# Nanobody variants against a SnoaL-like domain-containing protein

The target is a SnoaL-like domain-containing protein.

Target sequence: MTERTSAHEQVAGWVERYQAAWTSNRPEDIRALFTPEARYETRPGDPSPWLGHDGIVEGWLEARDEPADWTFTWELLGADGDTAFVQGVTTYLGDRPTYDNLWVIRFDGEGRASSFTEWFMERT

Starting nanobody, numbered sequentially along the chain: QLQLVESGGGLVQAGGSMRLSCAASGTISKYSMGWHRQAPGKQRELVAKISGDSAYVDDSVKGRFTISRDNTKNTVYLQMNSLKVEDTAVYYCAATRGRYSRARYWGQGTQVTVSS

Modelled complex:
Amino acid sequence: MTERTSAHEQVAGWVERYQAAWTSNRPEDIRALFTPEARYETRPGDPSPWLGHDGIVEGWLEARDEPADWTFTWELLGADGDTAFVQGVTTYLGDRPTYDNLWVIRFDGEGRASSFTEWFMERT
Amino acid sequence: QLQLVESGGGLVQAGGSMRLSCAASGTISKYSMGWHRQAPGKQRELVAKISGDSAYVDDSVKGRFTISRDNTKNTVYLQMNSLKVEDTAVYYCAATRGRYSRARYWGQGTQVTVSS
Repeated sequence: MTERTSAHEQVAGWVERYQAAWTSNRPEDIRALFTPEARYETRPGDPSPWLGHDGIVEGWLEARDEPADWTFTWELLGADGDTAFVQGVTTYLGDRPTYDNLWVIRFDGEGRASSFTEWFMERT
Repeated sequence: QLQLVESGGGLVQAGGSMRLSCAASGTISKYSMGWHRQAPGKQRELVAKISGDSAYVDDSVKGRFTISRDNTKNTVYLQMNSLKVEDTAVYYCAATRGRYSRARYWGQGTQVTVSS
């Protein structure tokens, strides 16, 4: 209970900052989420991951959502060591798909992600 | 593949008006449709977007530019009023379903030149 509660607080803080960066799309906000050498995978086994701050900022901005276009809800499914598993749902304005996602996040002990992988699926 | 073709650009005097059109090769109702512009020596920037019935307009052109769409004609419009020399740029139409879609489409752009 105590370890899960502490993991949830760490994850909640990180996810809140992620959503702030998702809204702002400011490079400083994006960089603050990750270690300088972090690996961001937009699918499991990503052959072209975003690597390091420069790679992540570039990839994020290329794939970015536009302002006021989305909502996000989430739940911590569990944590094991430095790794957390977050189930998320993204909904968009208009006649666009809802996405289910599993975020696999590895933390560096300083509250930054050293690895981040999205397992998203379009909800039919 | 969604193809986008911009039209309506050209030369206009400062203070004038111009309407850009973006014709899509298919249904646009499932996309966020947007207009971006790129001035010489500058980065491409979002000018306006429309998602469903919700429109967003960048602060730099707020009150002067209006975005609209006609889903039955698969066409998006940018009405530009009170044009300034600073609005001179290549204007690009874009379509996307969001960050999880690999489908972000761009038109080839249309030049807008505002002379004093």

All structures and binding effects described here are computed predictions rather than measurements.

## Variant 1: G98S, S101A

Both substitutions lie in the binder's CDR3 loop, where G98 grazes target D65, Y92 and R96, and S101 just reaches target Y99. The variant is a better predicted binder than the start and becomes the baseline.

S98 packs against target Y92 and hydrogen-bonds to target Y99, while A101 stays peripheral and binder R102 gains contact with target A63. Serine probably adds grip and steadies a flexible loop, although the two substitutions cannot be credited separately.

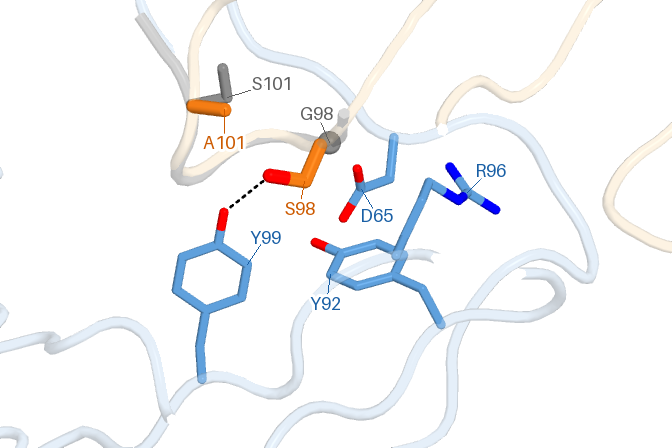
G98S and S101A near target Y92 and Y99, with old side chains gray, new ones orange and target residues blue. These views use one predicted model apiece and draw its polar contacts as dashes; the text counts only contacts that most of the models share.

## Variant 2: K30I, K49E, S51Q, S54N

In CDR1, K30 rests on target D95. In CDR2, K49 forms a salt bridge and S51 a hydrogen bond with target D69, while S54 brushes target L93. The predicted effect is strongly negative.

No reliable binding pose emerges. A likely contributor is K49E, which would put a negative charge beside target E66 and D69.

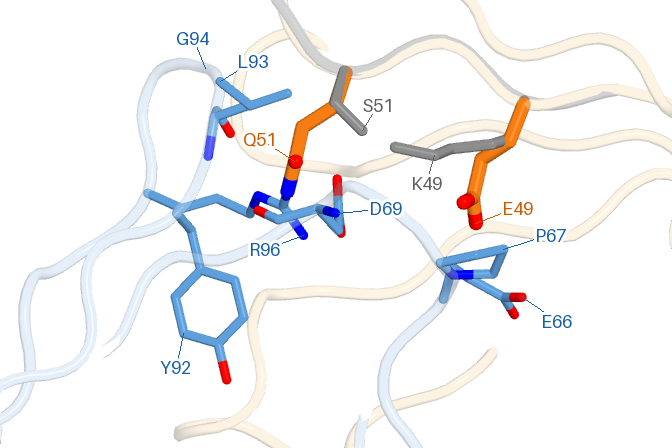
K49E and S51Q overlaid on the baseline pose, near target E66, D69 and L93.

## Variant 3: K30Q, Y56D, Y100V

K30 contacts target D95, and Y56 in CDR2 lies against target P67. Y100 in CDR3 hydrogen-bonds to target T90 and nestles among target Y92, Y99 and F120. By the score, this variant is far inferior.

The complex cannot be modelled with confidence. Valine is probably too short to span the aromatic patch, and aspartate is a poor replacement for a ring against proline.

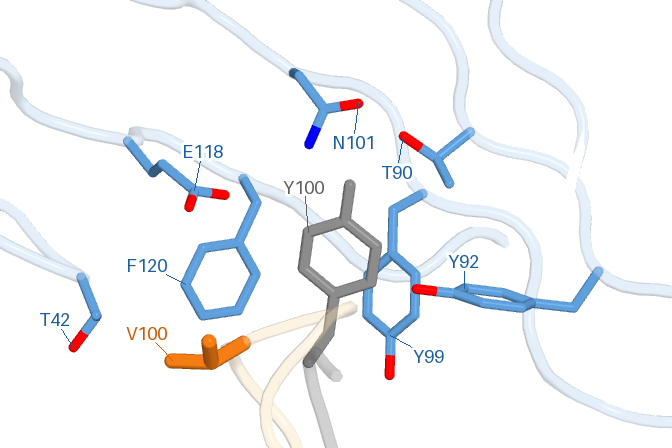
Y100V with target T90, Y92, Y99 and F120.

## Variant 4: K30S, R102S

K30 leans on target D95, while R102 in CDR3 hydrogen-bonds to target T42 and touches target A63. The double serine variant is a poorer predicted binder.

S30 still meets target D95, but S102 finds no stable partner, and binder K49 loses its hydrogen bond to the target A68 backbone. The loss of arginine's long reach seems the likelier cause.

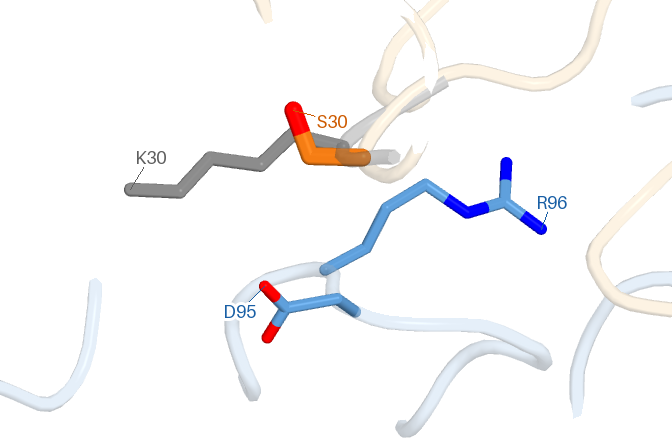
K30S beside target D95 and R96.

## Variant 5: K30R, R104K

Both substitutions preserve charge. K30 touches target D95, and R104 in CDR3 forms a salt bridge with target E66 and a hydrogen bond to the target R64 backbone. The predicted effect is negative.

R30 keeps its contact, whereas K104 trades both interactions for a hydrogen bond to the target E62 backbone. Gains elsewhere, including a salt bridge from binder R97 to target E122, apparently do not compensate. Arginine's broad guanidinium group may engage two partners more readily than lysine's single amine.

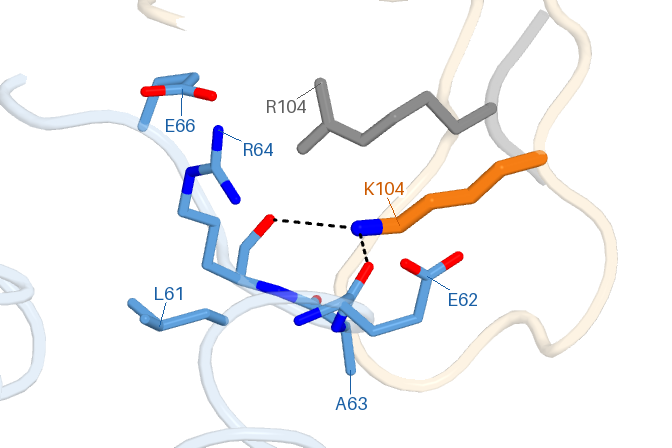
R104K with target E62, R64 and E66.

## Variant 6: Y100A, R104Y

Y100 occupies the target's aromatic patch, and R104 pairs with target E66. Replacing both gives a much poorer predicted binder.

Its placement on the target is uncertain. Alanine removes the ring and tyrosine removes the charge, so CDR3 plausibly loses two anchors at once.

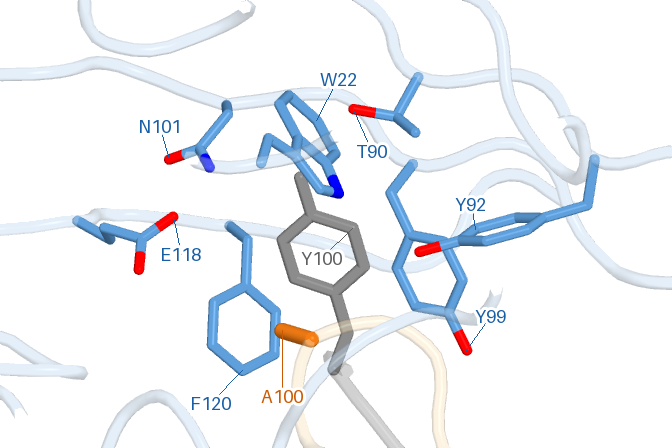
Y100A overlaid on the baseline pose, near target T90, Y92, Y99 and F120.

## Variant 7: Y31D, A101Y

Y31 in CDR1 has no lasting target contact, and A101 only skims target Y99. The variant proves far inferior by the score.

There is no dependable pose, and the sparse original contacts do not explain why. A bulky ring at position 101 might crowd the loop, or Y31 might support the binder's own structure.

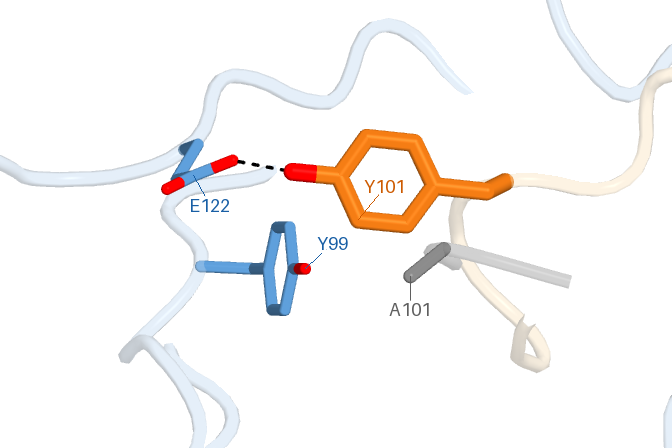
A101Y near target Y99 and E122.

## Variant 8: S29H, S98K, R99M, Y100I

S29 in CDR1 grazes target D95, while S98 and Y100 both engage target Y92 and Y99. Between these two, R99 lies against target Y18, W22 and D65, hydrogen-bonding to the first. The substitutions have a large negative predicted effect.

No convincing complex results. Three adjacent side chains that make hydrogen bonds change together, probably spoiling the fit of CDR3.

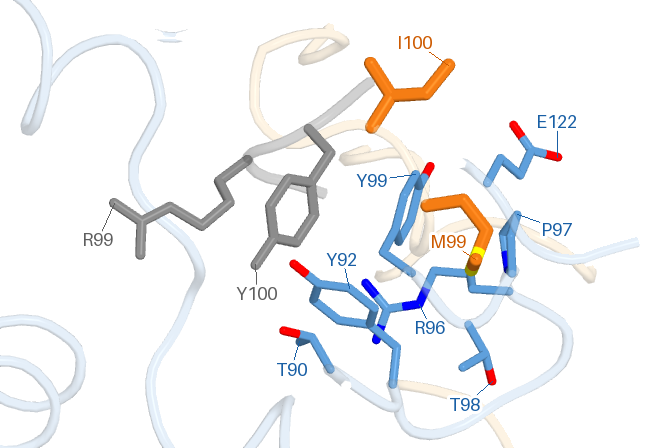
R99M and Y100I overlaid on the baseline pose, near target T90, Y92 and Y99.

## Variant 9: Y31W, K49Y, S54M

Y31 lacks a steady partner, and S54 brushes target L93. K49 touches target E66, pairs with target D69 and hydrogen-bonds to the backbone of target P67 and A68. This variant is superior by the score and replaces variant 1 as the baseline.

Y49 gives up the salt bridge but keeps the packing and hydrogen-bonds to the backbone of target P67 and D69. M54 settles against target L93, while W31 remains unengaged. Binder S32 and H36 gain hydrogen bonds to target D69 and E66, respectively. The added polar and hydrophobic contacts may together outweigh the lost charge pair.

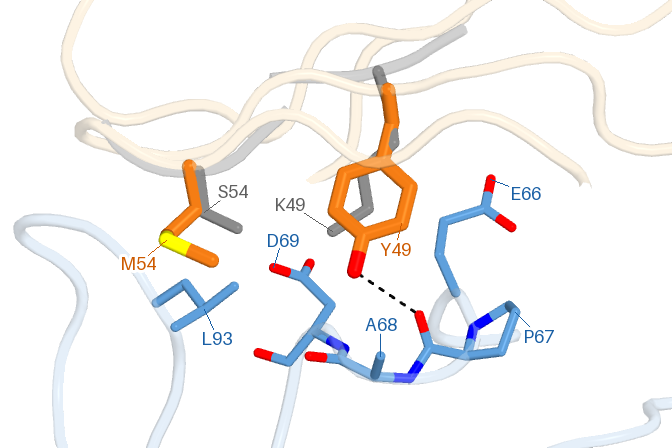
K49Y and S54M with target E66, P67, D69 and L93.

## Variant 10: S51G, Y100V, R104L

S51 now hydrogen-bonds to target D69 and R96, Y100 fills the aromatic patch, and R104 pairs with target E66. The result is a far poorer predicted binder.

The pose is unresolved. None of the new side chains can form a hydrogen bond or salt bridge, so three attachment points probably weaken together.

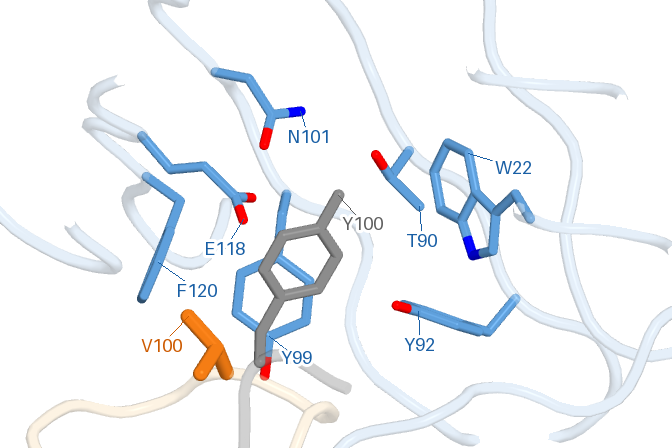
Y100V among target T90, Y92, Y99 and F120.

## Variant 11: W31Y, Y49K, M54A, R97S

W31 has no steady partner, Y49 lies along target E66 and D69, and M54 touches target L93. R97 in CDR3 hydrogen-bonds through its backbone to target R96. The predicted effect is positive, and all four substitutions enter the baseline.

K49 restores the salt bridge to target D69, Y31 and A54 make only glancing contacts, and S97 keeps the backbone bond. Binder S29 gains a backbone hydrogen bond with target D95, and binder T96 and R102 gain packing, though H36 and S51 each lose a hydrogen bond.

Only S54A and R97S separate this design from variant 1, so its advantage over that variant rests with this pair. Removing a positive charge near target R96 is a plausible explanation.

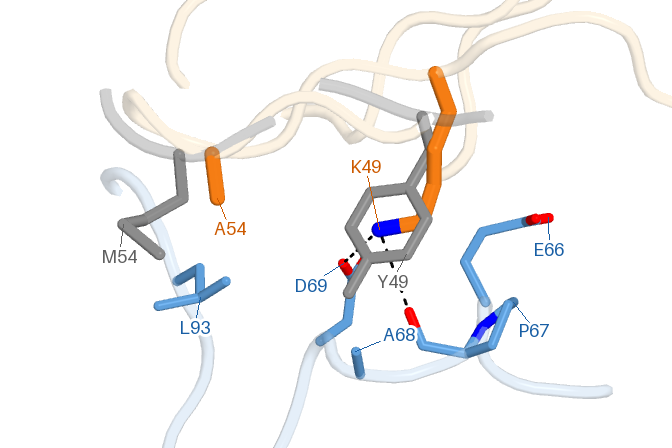
Y49K and M54A with target E66, P67, D69 and L93.

## Variant 12: T96V, A101G

T96 in CDR3 sits against target E66, and A101 lightly touches target Y99. By the score, the variant is far inferior to the baseline.

No trustworthy pose is found, which the contacts alone hardly explain. Valine removes a hydroxyl near an acidic side chain, and glycine may loosen the loop beside Y100.

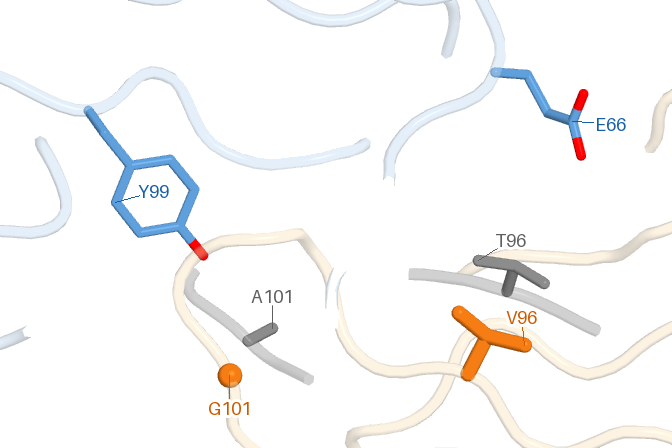
T96V and A101G with target E66 and Y99.

## Variant 13: S32D, S97F, S98G, Y100F

S32 in CDR1 grazes target E66, D69 and R96, and the S97 backbone bonds to target R96. S98 rests on target Y92, while Y100 hydrogen-bonds to target T90 at the aromatic patch. The predicted effect is sharply negative.

The binding geometry is uncertain. Phenylalanine keeps the ring without its hydroxyl, but charge repulsion from D32 or flexibility at G98 could matter just as much.

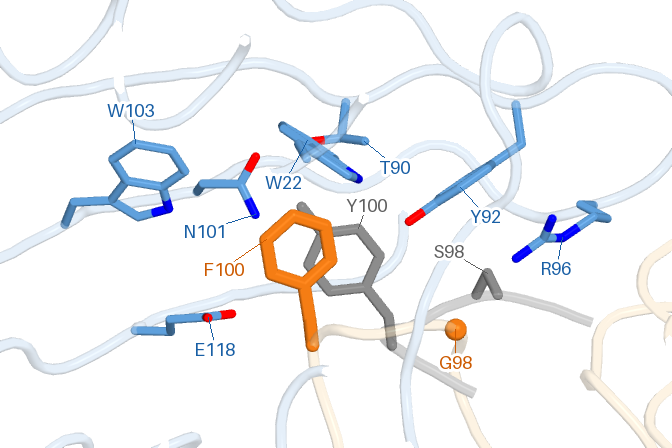
Y100F and S98G near target T90, Y92 and R96.

## Variant 14: S97N, R99S, A101G

S97 bonds through its backbone to target R96, R99 reaches target Y18, W22 and D65, and A101 skims target Y99. This combination is a much poorer predicted binder.

It cannot be placed reliably. Serine at position 99 probably vacates a site whose aromatic rings and acidic group suit a long, positive side chain.

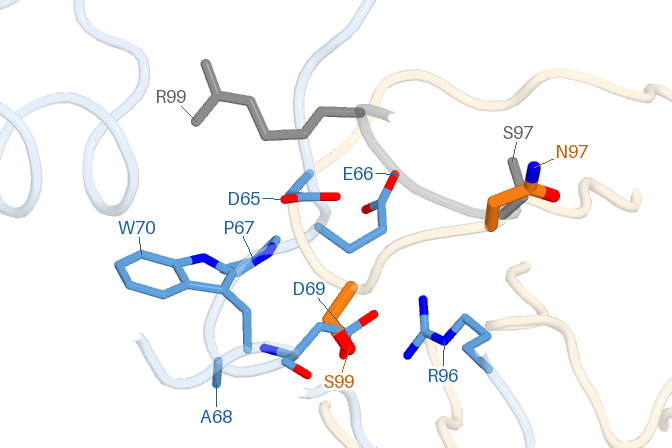
R99S and S97N overlaid on the baseline pose, near target D65, E66 and R96.

## Variant 15: S29T, Y31F, S51K, R99K

S29 hydrogen-bonds to target D95, Y31 brushes target R96, S51 contacts target D69 and L93, and R99 hydrogen-bonds to target Y18. The score ranks this variant as far inferior.

No clear pose emerges. Lysine retains the charge at position 99 but lacks the flat group that suits aromatic neighbors, and at position 51 it may simply be too large.

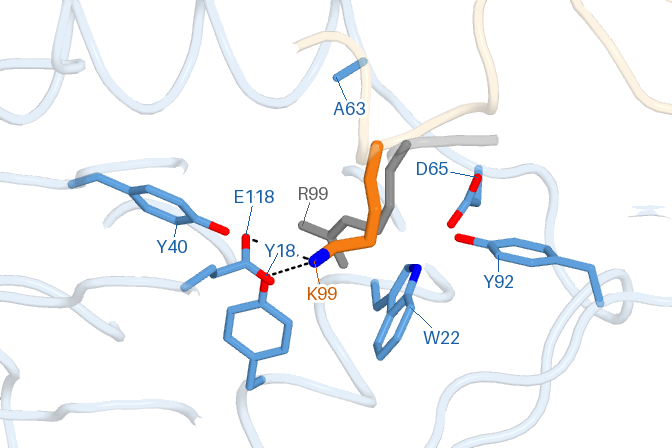
R99K with target Y18, W22 and D65.

## Variant 16: K30S, S51R, S97R, R104K

K30 now only grazes target D95 and R96. S51 bonds to target D69, the S97 backbone to target R96, and R104 to target R64 and E66. Together the substitutions have a strongly negative predicted effect.

The complex is poorly defined. S30, R97 and K104 each occur in earlier designs that keep a pose, so suspicion falls on the bulk of R51, although smaller penalties may also accumulate.

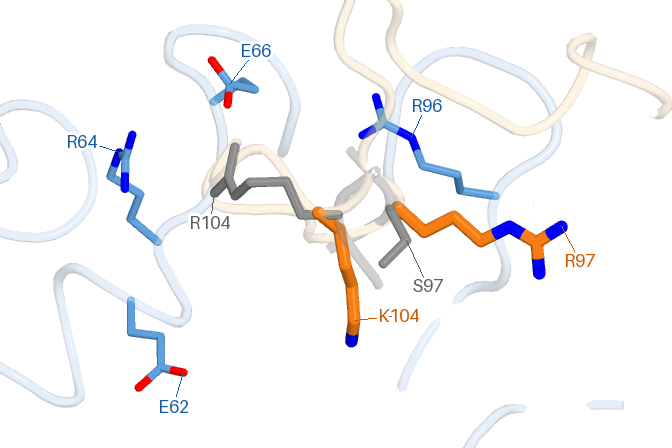
R104K and S97R overlaid on the baseline pose, near target R64, E66 and R96.

## Variant 17: S98G, R102S, R104K

S98 touches target Y92, R102 engages target T42 and A63, and R104 forms its salt bridge with target E66. A far poorer predicted binder results.

No credible pose remains. Each new residue appears separately in an earlier design with a defined interface, which suggests that losses tolerable apart become severe together.

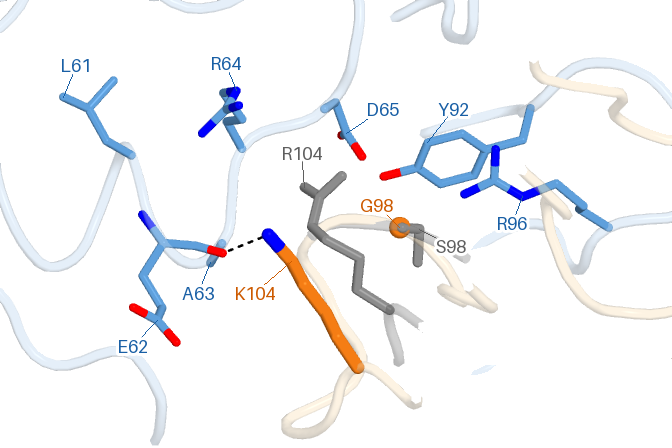
S98G and R104K near target E62, R64 and Y92.

## Variant 18: S32P, S97T, Y100R

S32 lies loosely by target E66, D69 and R96, the S97 backbone bonds to target R96, and Y100 occupies the aromatic patch. The variant is far inferior by the score.

The binder shifts, bringing R100 to target Y18, W22 and D65, the site R99 holds in the baseline. P32 meets target R96, T97 disengages, and binder S29 and K49 lose their hydrogen bonds to the backbone of target D95 and P67. Arginine apparently prefers the neighboring site, and the new contacts do not seem to repay the disruption.

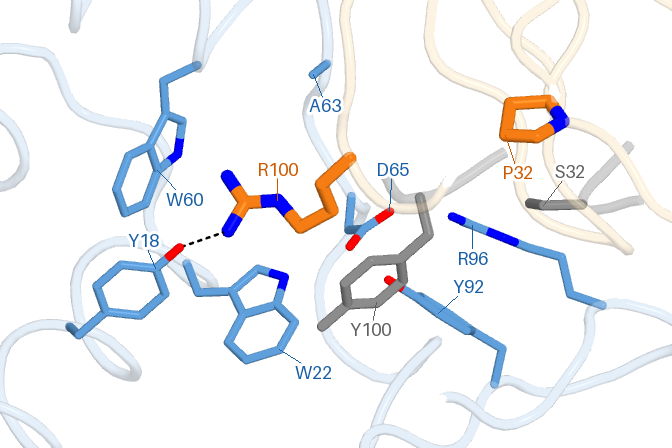
Y100R and S32P with target Y18, W22, D65 and R96.

## What the predictions favor

Variant 11 is the best design overall and a far better predicted binder than the start, from which it differs by S54A, R97S, G98S and S101A. Its interface is modelled with confidence.

Final sequence: QLQLVESGGGLVQAGGSMRLSCAASGTISKYSMGWHRQAPGKQRELVAKISGDAAYVDDSVKGRFTISRDNTKNTVYLQMNSLKVEDTAVYYCAATSSRYARARYWGQGTQVTVSS

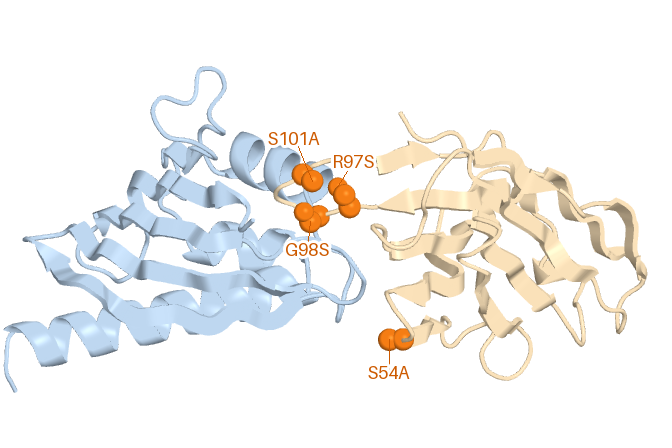
The final complex, with the target pale blue, the binder pale orange and side chains that differ from the start as orange spheres.

Because every variant combines substitutions, preferences at single positions are inferences. The predictions favor an interface carried by CDR3: arginine at 99 for target Y18, W22 and D65, and tyrosine at 100 for target T90 and the aromatic patch. Arginines at 102 and 104 reach target T42 and E66, respectively. Around them, the binder's small T96, S97, S98 and A101 appear to suit the loop.

Outside CDR3, the predictions favor serine at 29 for target D95 and serine at 51 for target D69. Position 49 accepts lysine or tyrosine, both long enough to donate hydrogen bonds to the target backbone.

The predictions disfavor acidic residues facing target E66 and D69, bulk or glycine at binder positions 51 and 101, and the tested replacements for Y100 and the contacting CDR3 arginines, even when the ring or charge is preserved.